The target is a DUF2624 domain-containing protein from Pallidibacillus, or possibly a single domain of it. Its site is a mostly helical surface, where aliphatic and aromatic side chains lie among lysines and polar amides.

The target sequence is: MKFLEKIINAKLNGISGKELQKFAFQFNIDVTLEQAELVSRYLKGKNIDVFNKTDRENLLKEISNIAGPETAKKVNQLFSNFVN

The starting design, an 84-residue minibinder, is: DEEDKEEIREYARRILKRLLRWMRKKEKESGDSSAVRNLIIMLRELMPDVVNELMREVRKGMSEEEVVEILEEFRDAFKKMLSQ

Predicted complex (target, then binder):
């Protein structure tokens, strides 16, 4: 499990806005490129551990601020598929 | 040597593709949906990152036995997530 978590965290913390938008679209989460770039900027350099509840909640708050509560809810539901 | 390392890379790709085929088969059997679909998408998008990170560890000295163990843990994690 630790290897998978390392890969997921590394991918998210290094992801570009374009890649993030593409990823979100595959999961049926529709965000603008501007929104994706802002989320990407938030992720960059923070070493977010999405398997840590506090880091995940802070990320979800930021996503809600950038892209709205409906998008944050979809992302939260997506996290529940991979976390526990 | 580099030839042995390439064999490890191809082995990793083969194991991950086999897991992906198994998951797609389970998706057809379940008739349910978004959770299984999301795990399939996750595996597809993570496969290159998993292989690349594994090869970085092999170049640092990870043994073939450790590669097998990690790939089995990875497979088991996805199987567990699918059964939830």
């Amino acid at each position: 499990m630790k290897f998978l978590e390392k890969i997921i965290n590394a991918k998210l913390n290094g992801i570009s806005g374009k890649e993030l938008q593409k990823f979100a679209f595959q999961f049926n989460i529709d965000v603008t490129l501007e929104q994706a770039e802002l989320v990407s900027r938030y992720l960059k350099g923070k070493n977010i551990d999405v398997f840590n509840k506090t880091d995940r909640e802070n990320l979800l708050k930021e996503i809600s601020n950038i892209a709205g509560p409906e998008t944050a809810k979809k992302v939260n539901q997506l996290f529940s598929n991979f976390v526990n | 040597d580099e030839e042995d390392k390439e064999e490890i890379r191809e082995y990793a790709r083969r194991i991950l593709k086999r897991l992906l085929r198994w998951m797609r088969k389970k998706e057809k059997e379940s008739g349910d949906s978004s959770a299984v679909r999301n795990l399939i998408i996750m595996l597809r998008e993570l496969m290159p990152d998993v292989v690349n990170e594994l090869m970085r560890e092999v170049r640092k000295g990870m043994s073939e036995e450790e590669v097998v163990e990690i790939l089995e843990e990875f497979r088991d994690a996805f199987k567990k997530m699918l059964s939830q």

Structures and outcomes here are computed, not measured, so each verdict on binding is a prediction from a modeled interface.

The binder's second helix makes most of the contacts. Its L39, I41 and M42 meet target F27 and F82, while L46, V50 and L54 cover target I8, I7 and F3. Binder E45 hydrogen-bonds to target Q26, D49 pairs with target K11, and E53 and E57 pair with target K6. The third helix adds hydrophobic contacts, including F74 and F78 against target L4. Each round mutates the template, meaning the best binder so far, and is compared with it.

Round 1 makes I70L/M81R and scores far below the template. Binder I70 originally rests against target F3, and M81 against target F82. The variant cannot be placed reliably, so its contacts are unknown. Putting a charge beside an aromatic ring might be costly, but the mutations arrive together and neither can be singled out.

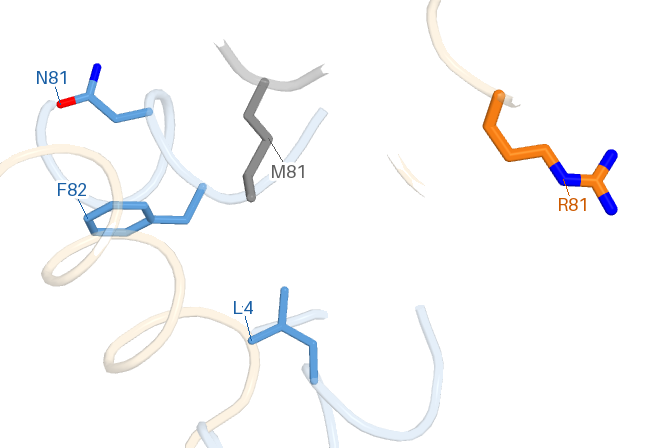
M81R near target L4, N81 and F82, with the variant laid onto the template's pose; the old side chain is gray, the new one orange and the target's residues blue. The close-ups each come from a single predicted structure, whose polar contacts are dashed; the description keeps to bonds found in a majority of the models.

Round 2, L46F/I70V, also lands far below the template, with no dependable binding geometry. In the template, L46 lies against target I8 and I70 against target F3. Phenylalanine may be too bulky for the first position, and valine may fall short at the second. Keeping a side chain hydrophobic does not guarantee that it fits.

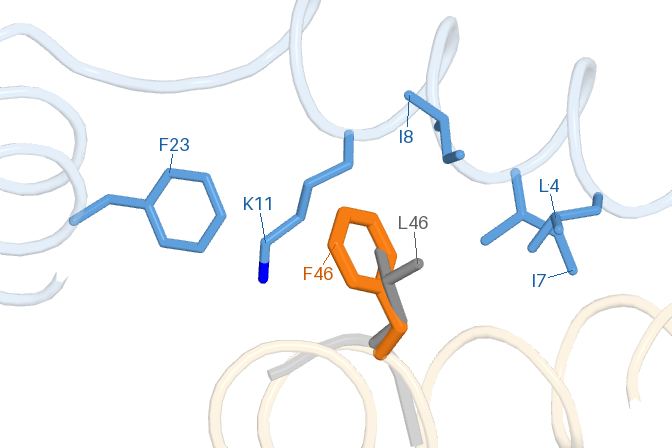
L46F beside target L4, I7, I8, K11 and F23.

With R37S/D49Q, round 3 scores far below the template. Binder R37 donates a hydrogen bond to the backbone of target Q26, whereas the short serine makes no lasting contact. D49 lies along target K11 and forms a salt bridge with it, but the neutral glutamine settles against target I7 instead. Either lost polar interaction could explain the drop.

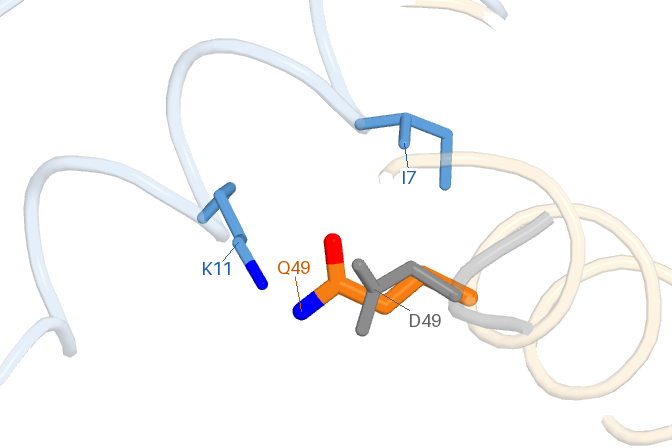
D49Q with target I7 and K11.

Round 4 tries M42A/R44E, and the score falls far below the template's. No convincing complex emerges. Alanine removes most of the side chain that M42 lays against target F82, probably leaving a gap. R44 has no regular partner on the target, though reversing its charge could still affect the binder's helix or its overall electrostatics.

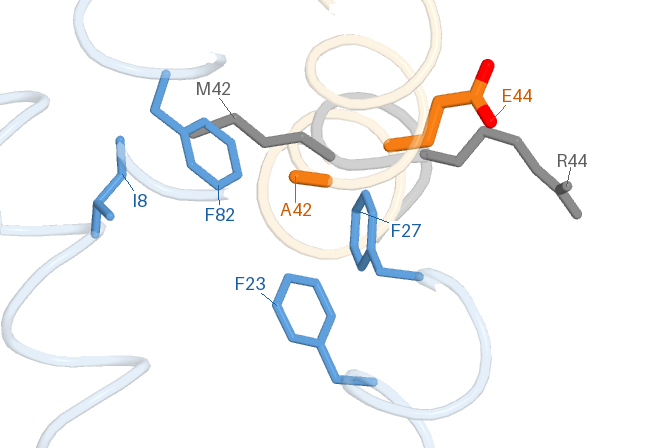
M42A and R44E, shown with target I8, F23, F27 and F82.

R37H/L39I, in round 5, scores far below the template and leaves the binder's placement uncertain. Histidine is shorter than arginine and may not reach the backbone of target Q26. Isoleucine branches closer to the backbone than leucine, which could disturb the fit of binder position 39 against target F82.

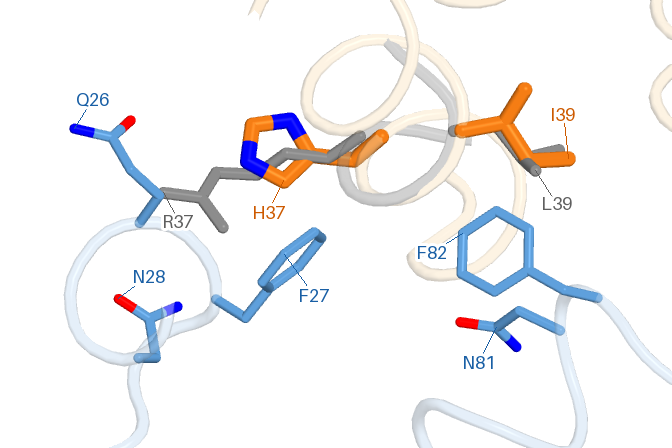
L39I and R37H near target Q26, F27, N28, N81 and F82.

In round 6, L46Y/V50M comes in far below the template, again without a trustworthy pose. Binder L46 and V50 sit a helical turn apart, touching target I8 and I7 respectively, and both replacements are larger. Crowding is a reasonable inference, consistent with the phenylalanine tried at 46, although neither aromatic is tested alone.

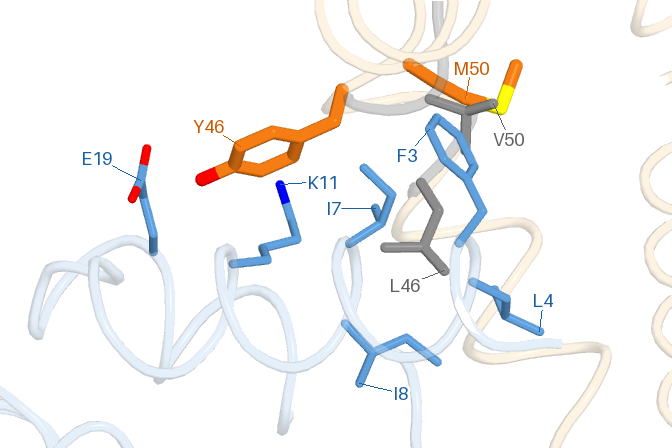
L46Y and V50M laid onto the template's pose, near target F3, L4, I7, I8 and K11.

Round 7 makes M55G/I70L and scores far above the template. Leucine at 70 keeps the contact with target F3, and neither methionine nor glycine at 55 engages the target. The new contacts appear elsewhere: binder L46 reaches target I7, F74 meets target F3, and E73 hydrogen-bonds to that residue's backbone.

Glycine may let the helices settle differently, or leucine may improve the fit around target F3. Since I70L also appears in round 1, it is evidently no guarantee of a gain. This variant becomes the template, carrying both mutations forward.

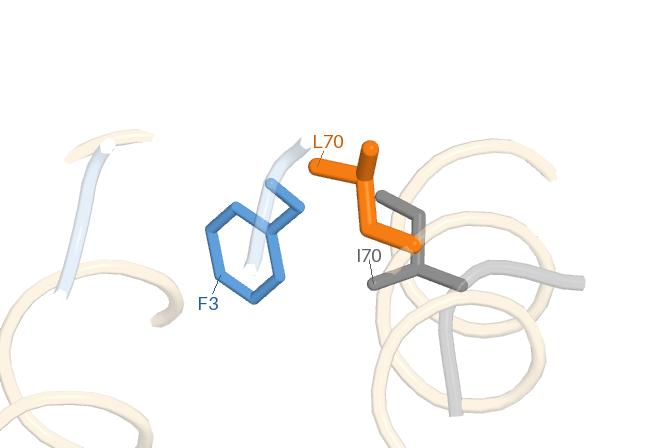
I70L beside target F3.

D49G/E73Q takes round 8 far below the new template. Glycine gives up the salt bridge to target K11 and only grazes target I7. Glutamine at 73 loses the hydrogen bond to the backbone of target F3 and rests against target M1, which binder F74 now also touches. Binder E45 picks up a salt bridge to target K11, but this rearrangement apparently cannot make up for the losses.

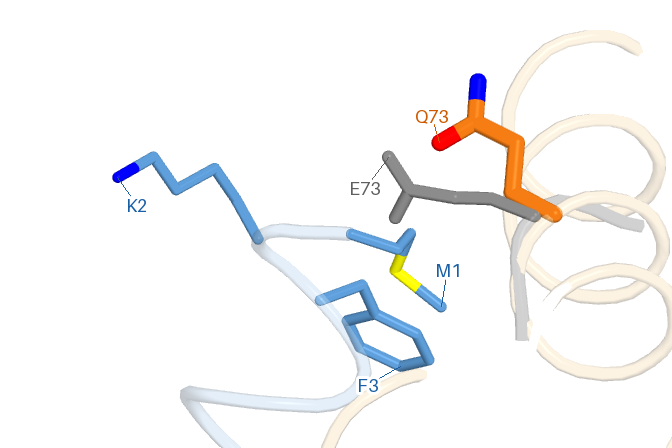
E73Q near target M1, K2 and F3.

Round 9 introduces A35K/M81R, which scores plainly above the template. Binder A35 only brushes target N81, while the longer lysine lies against it. Arginine at binder position 81 preserves methionine's contact with target F82 and adds a hydrogen bond to its backbone. Both new side chains offer a hydrocarbon stem for packing and a charged tip suited to an exposed edge, and either may supply the gain.

Both mutations enter the template. It now contains I70L and M81R, the very pair that scores far below the start in round 1, so their effect appears to depend on the rest of the binder.

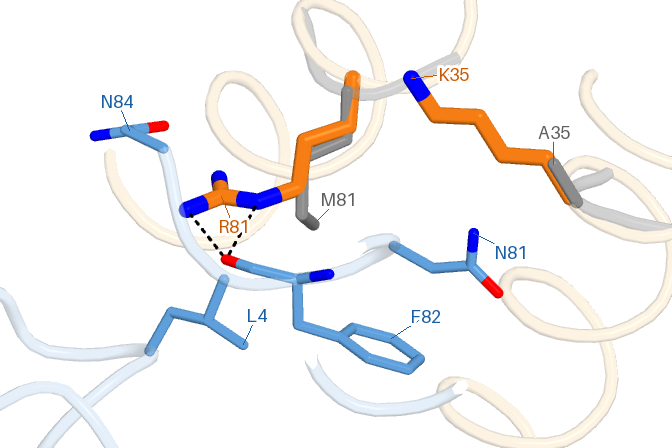
M81R and A35K with target L4, N81, F82 and N84.

Round 10, N38D/E45I, scores far below the template and yields no reliable arrangement of the chains. In the template, N38 touches target F27 and L78 and hydrogen-bonds to target N81, while E45 lies against target F23 and Q26 and hydrogen-bonds to the latter. Aspartate adds charge within a similar shape, and isoleucine removes the side chain's ability to hydrogen-bond.

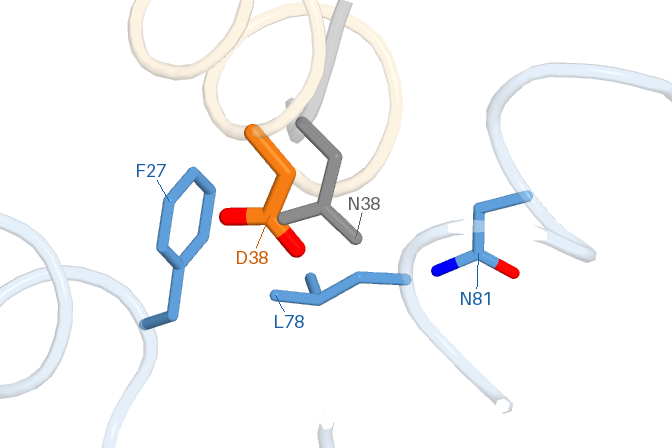
N38D among target F27, L78 and N81.

Round 11 combines N38D/E73D and scores about level with the template, which is retained. Aspartate at 38 keeps asparagine's contacts with target F27, L78 and N81, hydrogen bond included. That points to E45I as the likelier problem in round 10. The shorter acid at 73 loses its hold on the backbone of target F3, suggesting that this bond is dispensable and that D49G may matter more in round 8.

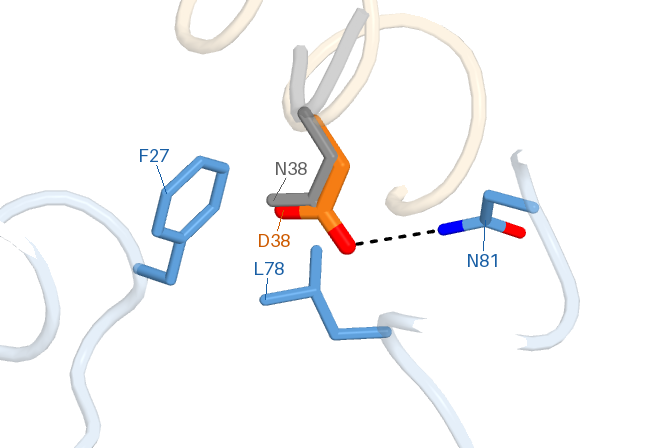
N38D with target F27, L78 and N81.

Y11I/K25R leaves round 12 roughly even with the template, and neither mutation is kept. Both positions belong to the binder's first helix, and neither holds a contact with the target before or after. Binder E73 gains a contact with target K2, to no evident benefit. These changes away from the interface seem to be tolerated.

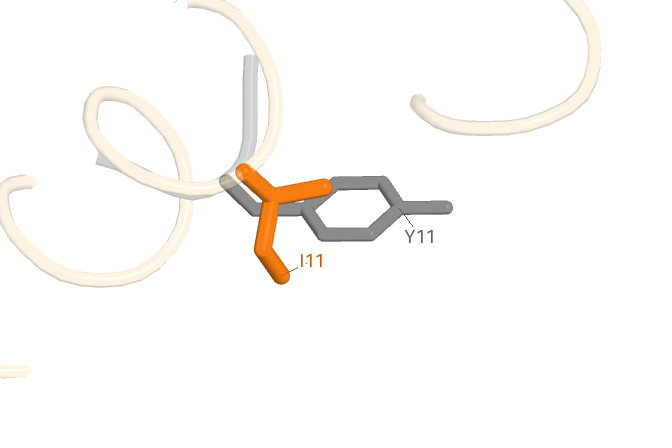
Y11I, with no target residue close enough to be drawn.

For E45K/R81W, round 13 returns a score far below the template. Lysine at 45 still touches target F23 but loses target Q26. Tryptophan keeps arginine's packing and backbone hydrogen bond with target F82 and also reaches target L4. Elsewhere, binder L46 loses target I7, F74 and E73 lose target F3, and E73 moves to target M1. The charge reversal or the large ring may shift the binder, so that a local gain comes with wider losses.

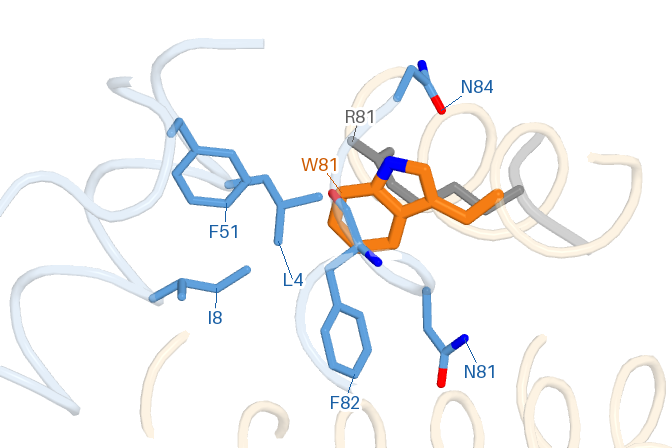
R81W near target L4, I8, F51, N81, F82 and N84.

Round 14 makes K35M/E57D and falls far below the template, with no well-defined docking. Methionine retains much of the length that K35 lays against target N81, but lacks its charge. Aspartate retains the charge of E57 but may be too short for the salt bridge to target K6. Each preserves one property while giving up another, and either loss could matter.

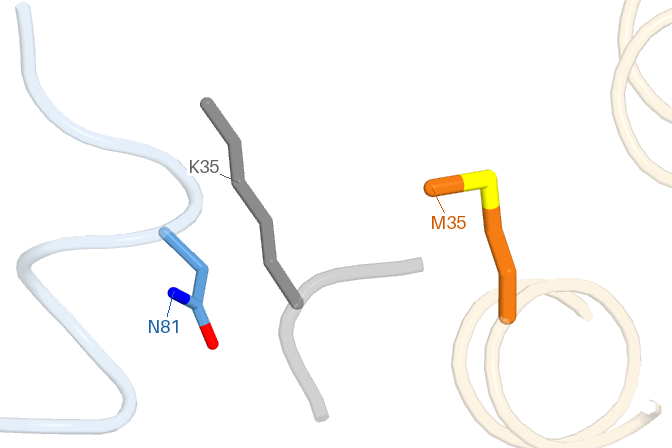
K35M beside target N81, with the variant laid onto the template's pose.

The mutations of round 15, E45A/F74Y, score far below the template, and the modeled complex is unreliable. Alanine cannot hydrogen-bond to target Q26 and offers little surface to target F23. Tyrosine adds a hydroxyl where binder F74 meets target F3 and L4, a hydrophobic setting that may leave it without a partner.

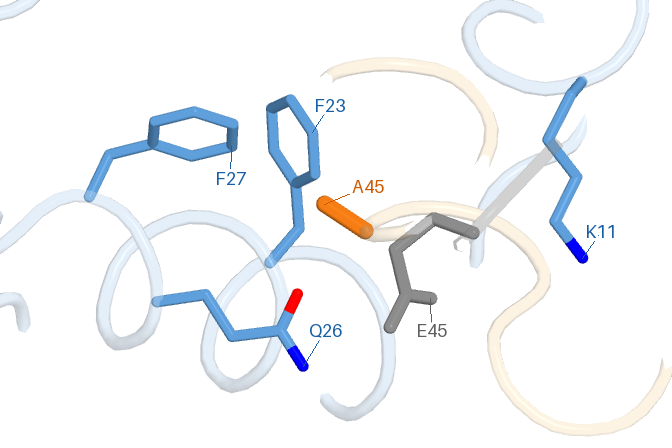
E45A with target K11, F23, Q26 and F27.

Round 16 tests L39F/I41D and ends far below the template, without a credible binding mode. Phenylalanine enlarges the side chain facing target F82. Aspartate replaces the isoleucine that covers target Q26 and F27, and shielding a carboxylate from water against an aromatic ring is generally unfavorable. That is a plausible cause, though both substitutions tried at 39 accompany large drops.

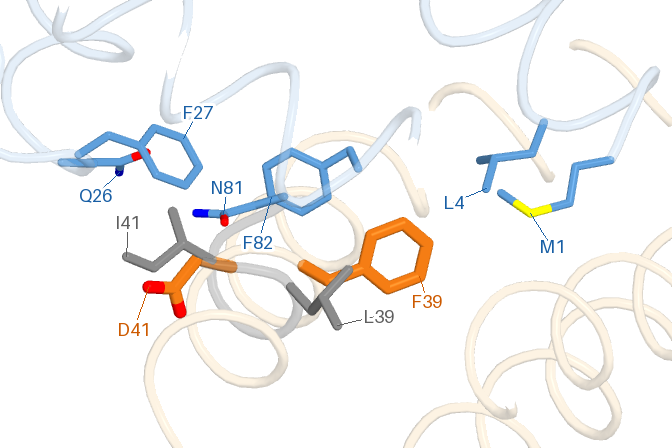
L39F and I41D, shown with target M1, L4, Q26, F27, N81 and F82.

K35N/D49E, in round 17, scores plainly below the template. Asparagine at 35 makes only glancing contact with target N81, and binder N38 loses its hydrogen bond to that residue. Glutamate at 49 keeps the negative charge, yet leaves target K11 for target I7. New packing of binder E53, F74 and F78 against target K6, I7 and F82, respectively, does not recover the score. Since glutamine, glycine and glutamate all lose the salt bridge, position 49 appears to need aspartate's length as well as its charge.

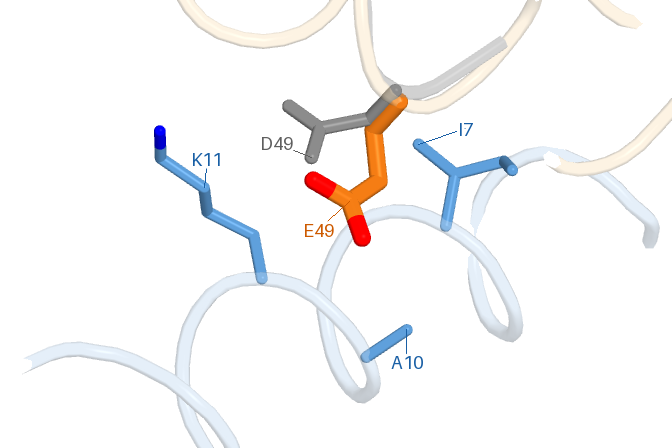
D49E near target I7, A10 and K11.

In round 18, E45K/E73K scores far below the template, and the chains find no convincing fit. Lysines replace the glutamates that hydrogen-bond to target Q26 and the backbone of target F3. They also bring positive charge toward a surface bearing target K2, K6 and K11, so repulsion may contribute.

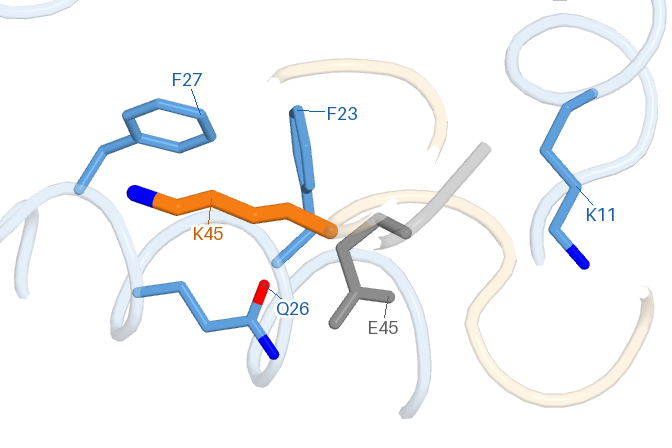
E45K among target K11, F23, Q26 and F27.

Round 19 makes E45N/L46M and scores plainly below the template. Asparagine still touches target F23 and hydrogen-bonds to target Q26, and its backbone gains a hydrogen bond to target K11. Methionine, like leucine, contacts target I7 and I8. With so much preserved, the contacts do not explain the decline. It is milder than with the other replacements at 45 or 46, perhaps because the bond to target Q26 survives and methionine is flexible.

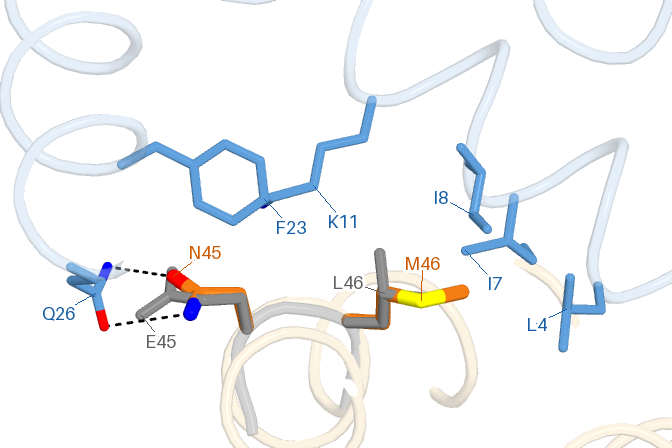
L46M and E45N with target L4, I7, I8, K11, F23 and Q26.

The best design overall is the template from round 9, carrying A35K/M55G/I70L/M81R. It scores far above the starting design, and its interface is predicted with confidence.

Its sequence is: DEEDKEEIREYARRILKRLLRWMRKKEKESGDSSKVRNLIIMLRELMPDVVNELGREVRKGMSEEEVVELLEEFRDAFKKRLSQ

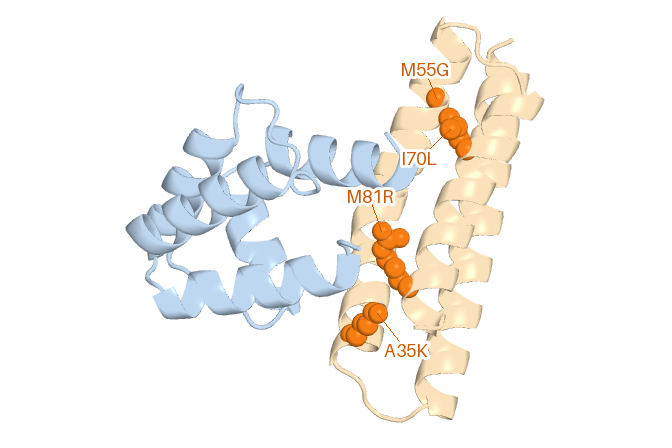
The final complex, with the target pale blue, the binder pale orange and the side chains that differ from the start as orange spheres.

For this target, the predictions favor a closely fitted hydrophobic face, though the paired mutations make each preference an inference. Binder L39, I41 and M42 cover the patch formed by target F23, F27 and F82. Binder L46, V50, L54, L70, F74 and F78 cover target F3, L4, I7 and I8. Aliphatic side chains of moderate size suit the second helix, while the phenylalanines sit on the third. Glycine at 55, away from the target, accompanies L70 in the largest predicted gain.

Around that face, the predictions favor polar groups with the right reach: aspartate at 49 for target K11, glutamates at 53 and 57 for target K6, and glutamate at 45 and arginine at 37 for target Q26. Position 38 accepts asparagine or aspartate, and the hydrogen bond from 73 seems optional. With G55 and L70 in place, long basic side chains at 35 and 81 suit the edge formed by target N81 and F82.

The predictions argue against aromatic rings at 39 or 46, alanine at 42, a charge at 41, and replacing the acids at 45 or 49, even with close chemical relatives.